# Reading substitutions in a minibinder against an aldo/keto reductase

The target is a bacterial aldo/keto reductase; the sequence shown may be one domain of it.

Target: MGKGADDVGLGRAAIHKAVEASLGRLRTDYLDIYYLHQPDYDDPIEETLAAMDELVRAGKVRYPAVSNYAAWQVCEIHWIAEKSGFAPPFISQPMYNVLARAIEDEYLPFAKRFGIAVIPYNPLAGGLLTGKHSPEKEPLPGSRFHNNALYQGRYWHEDYFAAVEDLRTIAQEAGKTLVELSLQWLLGQPQVDSVILGASRPEQLEENLKACEAGPLDGVVLARCDEVWRRLRGVTPKYNR

Starting binder: MAALVSVDKKVAVSFDEDGKLQVFFLKKLPKFEEGKEIDFVIDVDDKSPLKIVEFLKEYFNVSESEKDGKVYVTFSPK

Every structure and every outcome below is a model's prediction, not a laboratory measurement.

1. What is the likely effect of F15I + K27A + E37Q on the starting binder? F15, in strand 2, packs on the target's L26. K27, in a loop, packs on L187, and its side chain hydrogen-bonds to the backbone of L187, Q189 and V192. E37 has no steady contact. Likely a loss in predicted binding, so the start remains the current lead. I15 still packs on L26, but A27 keeps only its backbone pairing with D193. The missing lysine side chain may contribute, though three substitutions came together.

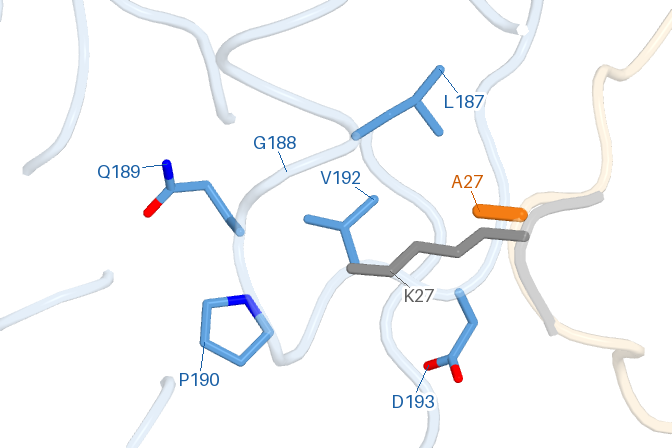
Close-up of K27A, with the old side chain in gray, the new one in orange and target residues L187, G188, Q189, P190, V192 and D193 in blue. Each close-up shows one of several predicted models, with close polar atoms joined by dashes; the text follows the consensus of the predictions, so the two can differ.

2. True or false: relative to the current lead, V23D + K31V + K51V would favor binding to the target. V23, in strand 3, pairs with L197 through its backbone and packs on L205. Loop residue K31 grazes Y63, and K51, in helix 1, packs on P202. False; it is predicted to disfavor binding, by a large margin, and the lead stays. The model offers no trustworthy placement, so there are no new contacts to read. A charged aspartate near apolar L205 is one plausible problem.

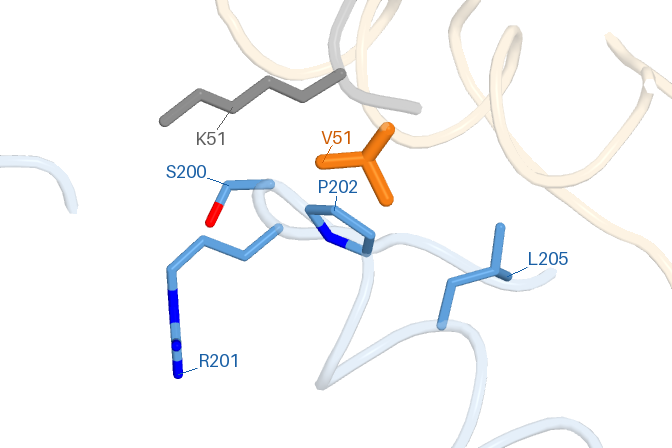
Close-up of K51V, laid onto the earlier design's pose, with target residues S200, R201, P202 and L205.

3. Does F24I + F25Y + Y72F leave binding unchanged? F24 and F25 are neighbors in strand 3: F24 packs on I119 and I196, while F25 packs on L187, L209, C212 and E213 and pairs with V195 through its backbone. Y72, in strand 6, grazes R27. Yes, predicted binding is about the same, and the lead is kept. Y25 gains a hydrogen bond to E213 but loses L209, F72 packs on R27, and the binder's K10 loses its salt bridge with E213. Tyrosine keeps an aromatic ring at position 25, which may be why the change is tolerated.

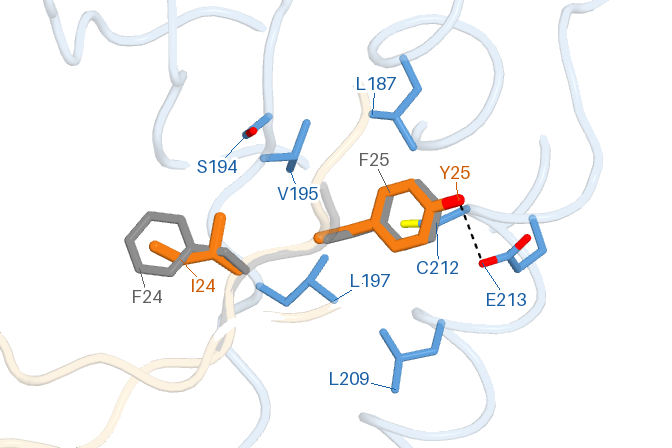
Close-up of F25Y and F24I, with target residues L187, S194, V195, L197, L209, C212 and E213.

4. What is the likely effect of F25L + K51E + Y59L? F25 has the strand 3 contacts just described. On helix 1, K51 packs on P202 and Y59 on L209. Likely a large loss in predicted binding; the lead is unchanged. No reliable pose comes back, so the contacts cannot explain the drop. Two aromatic rings disappear here, a reasonable suspect, but K51E reverses a charge at the same time.

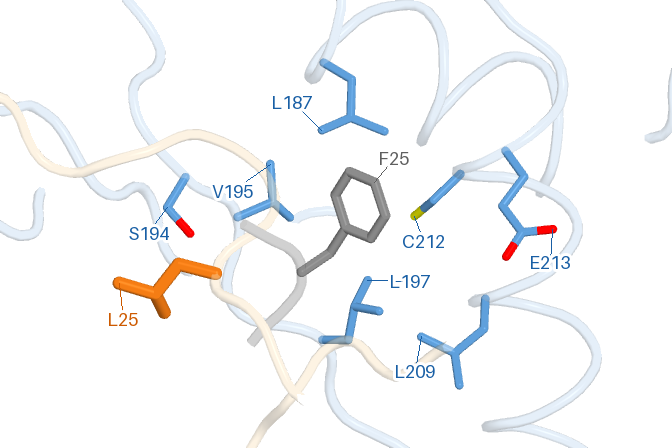
Close-up of F25L, with target residues L187, S194, V195, L197, L209, C212 and E213.

5. True or false: relative to the current lead, E17P + F25L + L26Y would favor binding. E17, in a loop, hydrogen-bonds to R25 through its backbone. F25 packs on L187, L209, C212 and E213, and its neighbor L26 grazes D193 and S194. False; binding is predicted to be far weaker, and the lead stands. Again there is no dependable pose. Proline lacks the backbone N–H of other residues, which may disturb the loop, but F25L is present too, so the blame cannot be assigned.

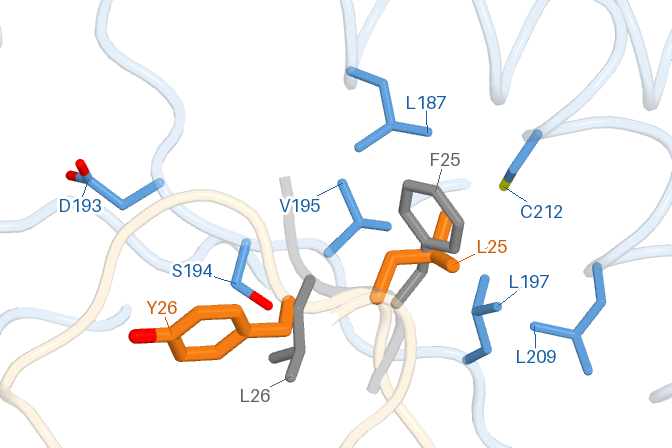
Close-up of F25L and L26Y, with target residues L187, D193, S194, V195, L197, L209 and C212.

6. Does M1N + E17K + F55L leave binding unchanged? M1, in strand 1, pairs with D32 and I33 through its backbone and packs on I33. E17 has its backbone bond to R25, and F55, in helix 1, packs on P202, L205, E206 and L209. No, predicted binding goes down, and the lead remains. N1 and K17 keep their backbone bonds, but N1 no longer packs on I33 and L55 no longer reaches L209. K10 also loses its salt bridge with E213, while Y59 gains a hydrogen bond there. Less apolar packing is a likely contributor.

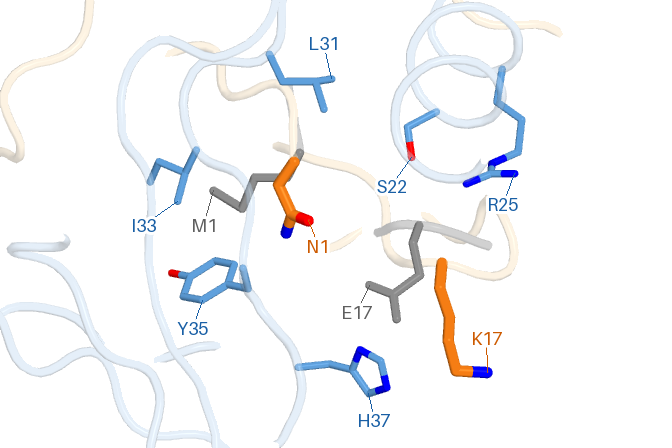
Close-up of M1N and E17K, with target residues S22, R25, L31, I33, Y35 and H37.

7. What is the likely effect of E17F + D18G + K31E? E17 bonds to R25 through its backbone, D18 grazes R25, and K31 grazes Y63. Likely a loss in predicted binding, with the lead unchanged. F17 has no steady contact, G18 still grazes R25, and E31 gains a backbone hydrogen bond to Y63. Elsewhere, F25 loses L209. Two negative charges near positively charged R25 are gone, which may matter.

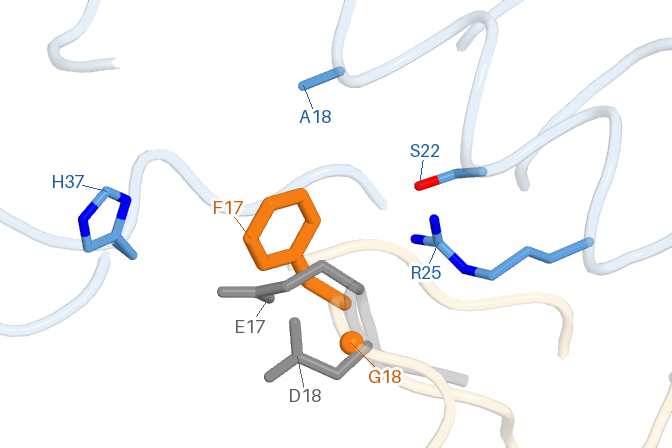
Close-up of E17F and D18G, with target residues A18, S22, R25 and H37.

8. True or false: relative to the current lead, A3S + P30S + L56I would favor binding. A3, in strand 1, hydrogen-bonds to D32 through its backbone. P30, in a loop, has no steady contact, and L56, in helix 1, grazes L205. False; it is predicted to disfavor binding strongly, and the lead stays. These look like small changes, yet the model finds no pose it can stand behind. The earlier contacts do not explain so large a drop.

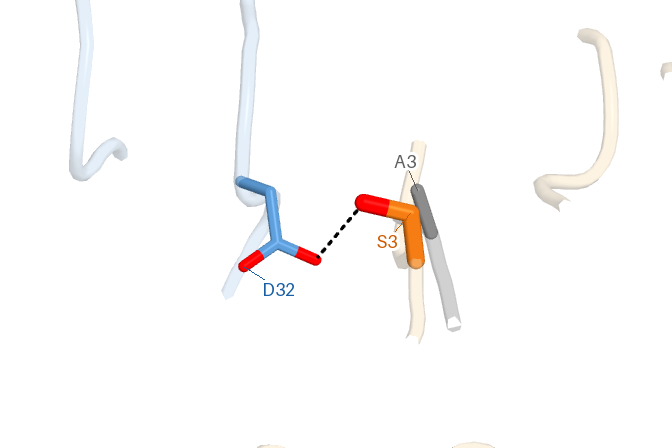
Close-up of A3S, with target residue D32.

9. Does A3I + F24H + I52V leave binding unchanged? A3 has its backbone bond to D32, F24 packs on I119 and I196, and I52, in helix 1, packs on S200, R201, P202 and L205. No, predicted binding goes up, and this variant becomes the current lead. I3 keeps the backbone bond and now packs on D32. H24 keeps only I196, and V52 touches A199 instead. M1 also reaches Y35, and L29 reaches S194. The larger side chain at position 3 may help, though the three substitutions are not separated.

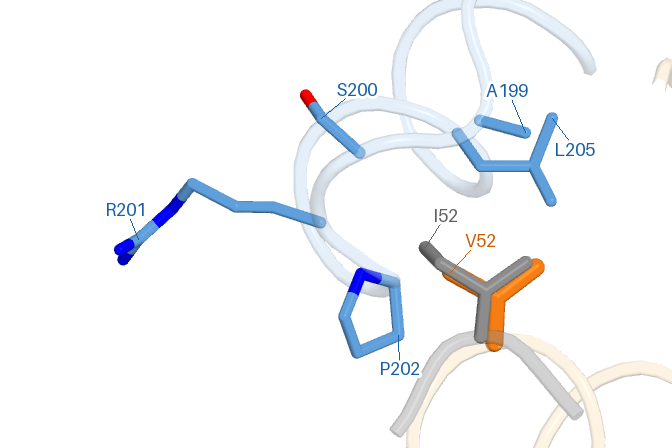
Close-up of I52V, with target residues A199, S200, R201, P202 and L205.

10. What is the likely effect of F25Y + K27A + F32Y on the new lead? F25 and K27 hold much the same contacts as before, with K27 now also packing on V192 and D193. F32, in a loop, packs on D32, I33 and Y63. Likely no real change in predicted binding, so the lead is kept. Y25 retains its packing, but A27 loses the lysine's side-chain contacts and Y32 has no steady contact. The contacts do not explain this tolerance, and it weakens any claim that K27 is essential.

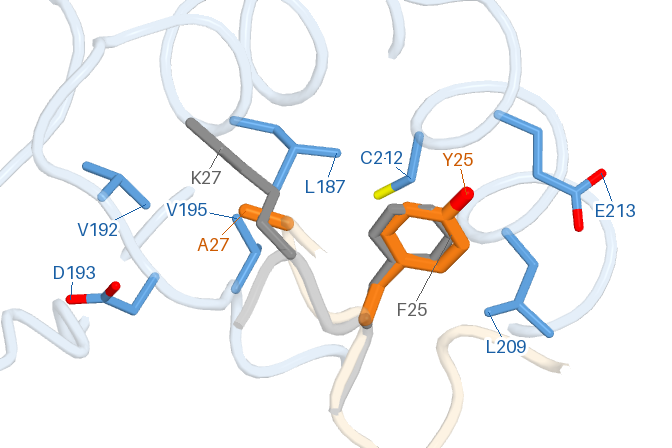
Close-up of F25Y and K27A, with target residues L187, V192, D193, V195, L209, C212 and E213.

11. True or false: relative to the current lead, P30M + F32N + L56M would favor binding. P30 now packs on Y63 and I91, F32 packs on D32, I33 and Y63, and L56 grazes L205. False; predicted binding falls sharply, and the lead stays. No credible pose emerges. Asparagine is polar and has no aromatic ring, unlike the tyrosine tolerated at position 32, so F32N is a candidate cause, though not an isolated one.

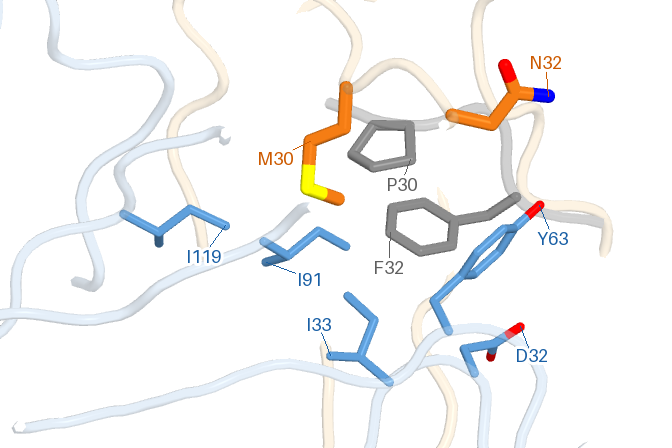
Close-up of P30M and F32N, with target residues D32, I33, Y63, I91 and I119.

12. Does K31L + F55L + L56F leave binding unchanged? K31 bonds to Y63 through its backbone, F55 packs on P202, L205, E206 and L209, and L56 grazes L205. No, predicted binding goes down, and by a lot; the lead is unchanged. Yet L31 packs on Y63, F90 and I91, and F56 packs on L205. Against that, both L55 and F25 lose L209. The lost aromatic ring at position 55 may contribute, but the contacts alone do not account for the size of the drop.

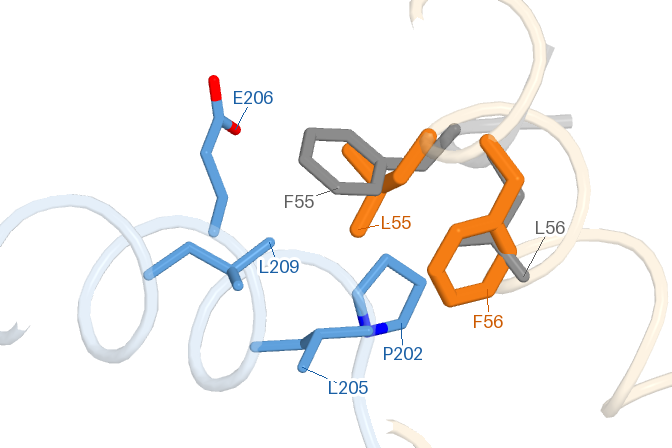
Close-up of F55L and L56F, with target residues P202, L205, E206 and L209.

13. What is the likely effect of L29F + L56I + Y72T? L29, in a loop, packs on I119 and S194, L56 grazes L205, and Y72 grazes R27. Likely a loss in predicted binding, and the lead holds. F29 adds I33 to its contacts and T72 hydrogen-bonds to R27, but I56 touches nothing steadily. E17 loses a hydrogen bond to H37, K27 loses V192, and P30 loses Y63. The bulkier phenylalanine may disturb its surroundings.

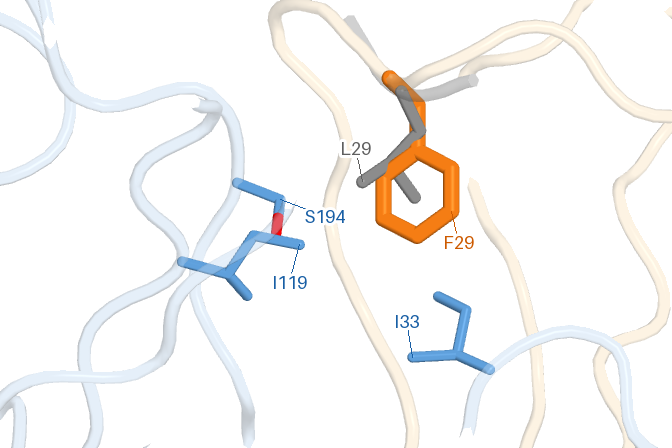
Close-up of L29F, with target residues I33, I119 and S194.

14. True or false: relative to the current lead, L26F + K36L + F40M would favor binding. L26 grazes D193 and S194, K36, in a loop, forms a salt bridge with D32, and F40, in strand 4, has no steady contact. False; it is predicted to disfavor binding, and the lead remains. F26 packs on S194 and D18 gains a salt bridge with R25, but L36 touches nothing steadily. Leucine carries no charge to pair with D32, a likely part of the loss.

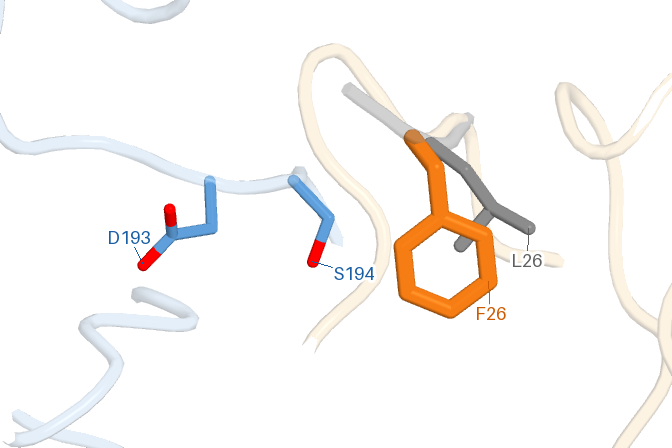
Close-up of L26F, with target residues D193 and S194.

15. Does A2N + E34T + S48G leave binding unchanged? A2, in strand 1, grazes L26 and D32. E34, in a loop, and S48, in helix 1, have no steady contact. No, predicted binding goes up, and this variant becomes the current lead. The side chain of N2 hydrogen-bonds to the backbone of Y30 and D32. T34 grazes D32 and R62, and G48 grazes A199, S200 and P202. K28 gains a salt bridge with D193, while K27 loses its contacts with V192. The polar asparagine probably helps, but its share is not isolated.

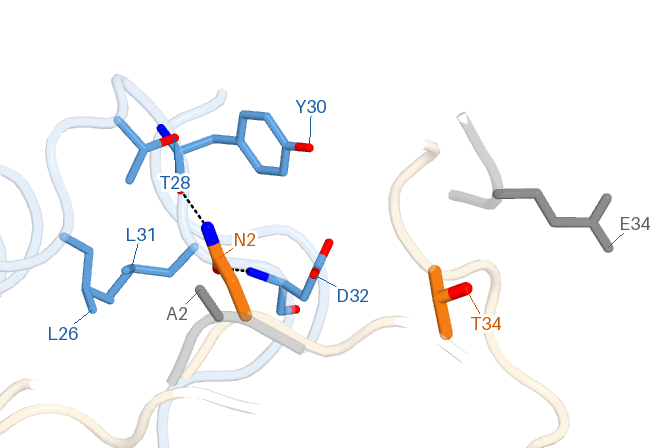
Close-up of A2N and E34T, with target residues L26, T28, Y30, L31 and D32.

The last lead is the best design overall, predicted to bind far better than the start. It carries A2N, A3I, F24H, E34T, S48G and I52V.

Final binder: MNILVSVDKKVAVSFDEDGKLQVHFLKKLPKFETGKEIDFVIDVDDKGPLKVVEFLKEYFNVSESEKDGKVYVTFSPK

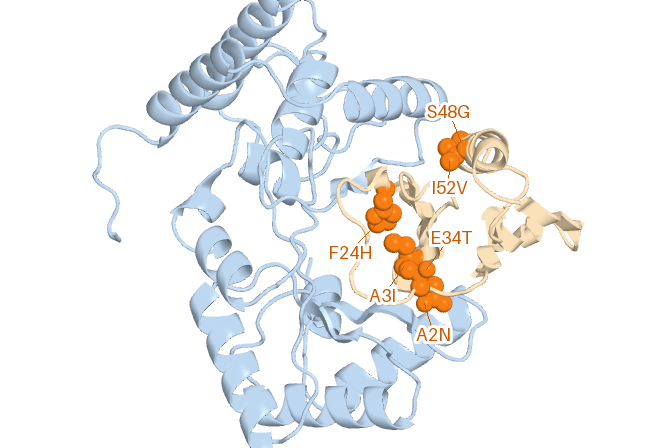
The whole final complex, with the target pale blue, the binder pale orange and the side chains that differ from the start shown as orange spheres.

What does this target want from a binder? The predictions favor two strands that pair with it through their backbones: strand 1 along D32 and I33, and strand 3 along D193, V195 and L197. On strand 1, they favor an apolar residue at position 1, a polar one able to hydrogen-bond at 2, and an apolar one at 3, where isoleucine appears in a gain and serine in a large loss.

On strand 3, position 25 seems to want an aromatic ring: tyrosine is tolerated twice, while leucine appears in two large losses. Position 55, facing L205 and L209 from helix 1, also seems to prefer phenylalanine to leucine. Position 24 is more forgiving.

Charge should match the surface: acidic residues near R25 and R62, basic ones near D32 and D193. K27 is less certain, since its loss accompanies one decline and one neutral result. The predictions advise against replacing E17 or P30, putting asparagine at 32, or placing a charge at 23. Most of these substitutions were tried only in groups, so each is a lead to test alone, not a settled rule.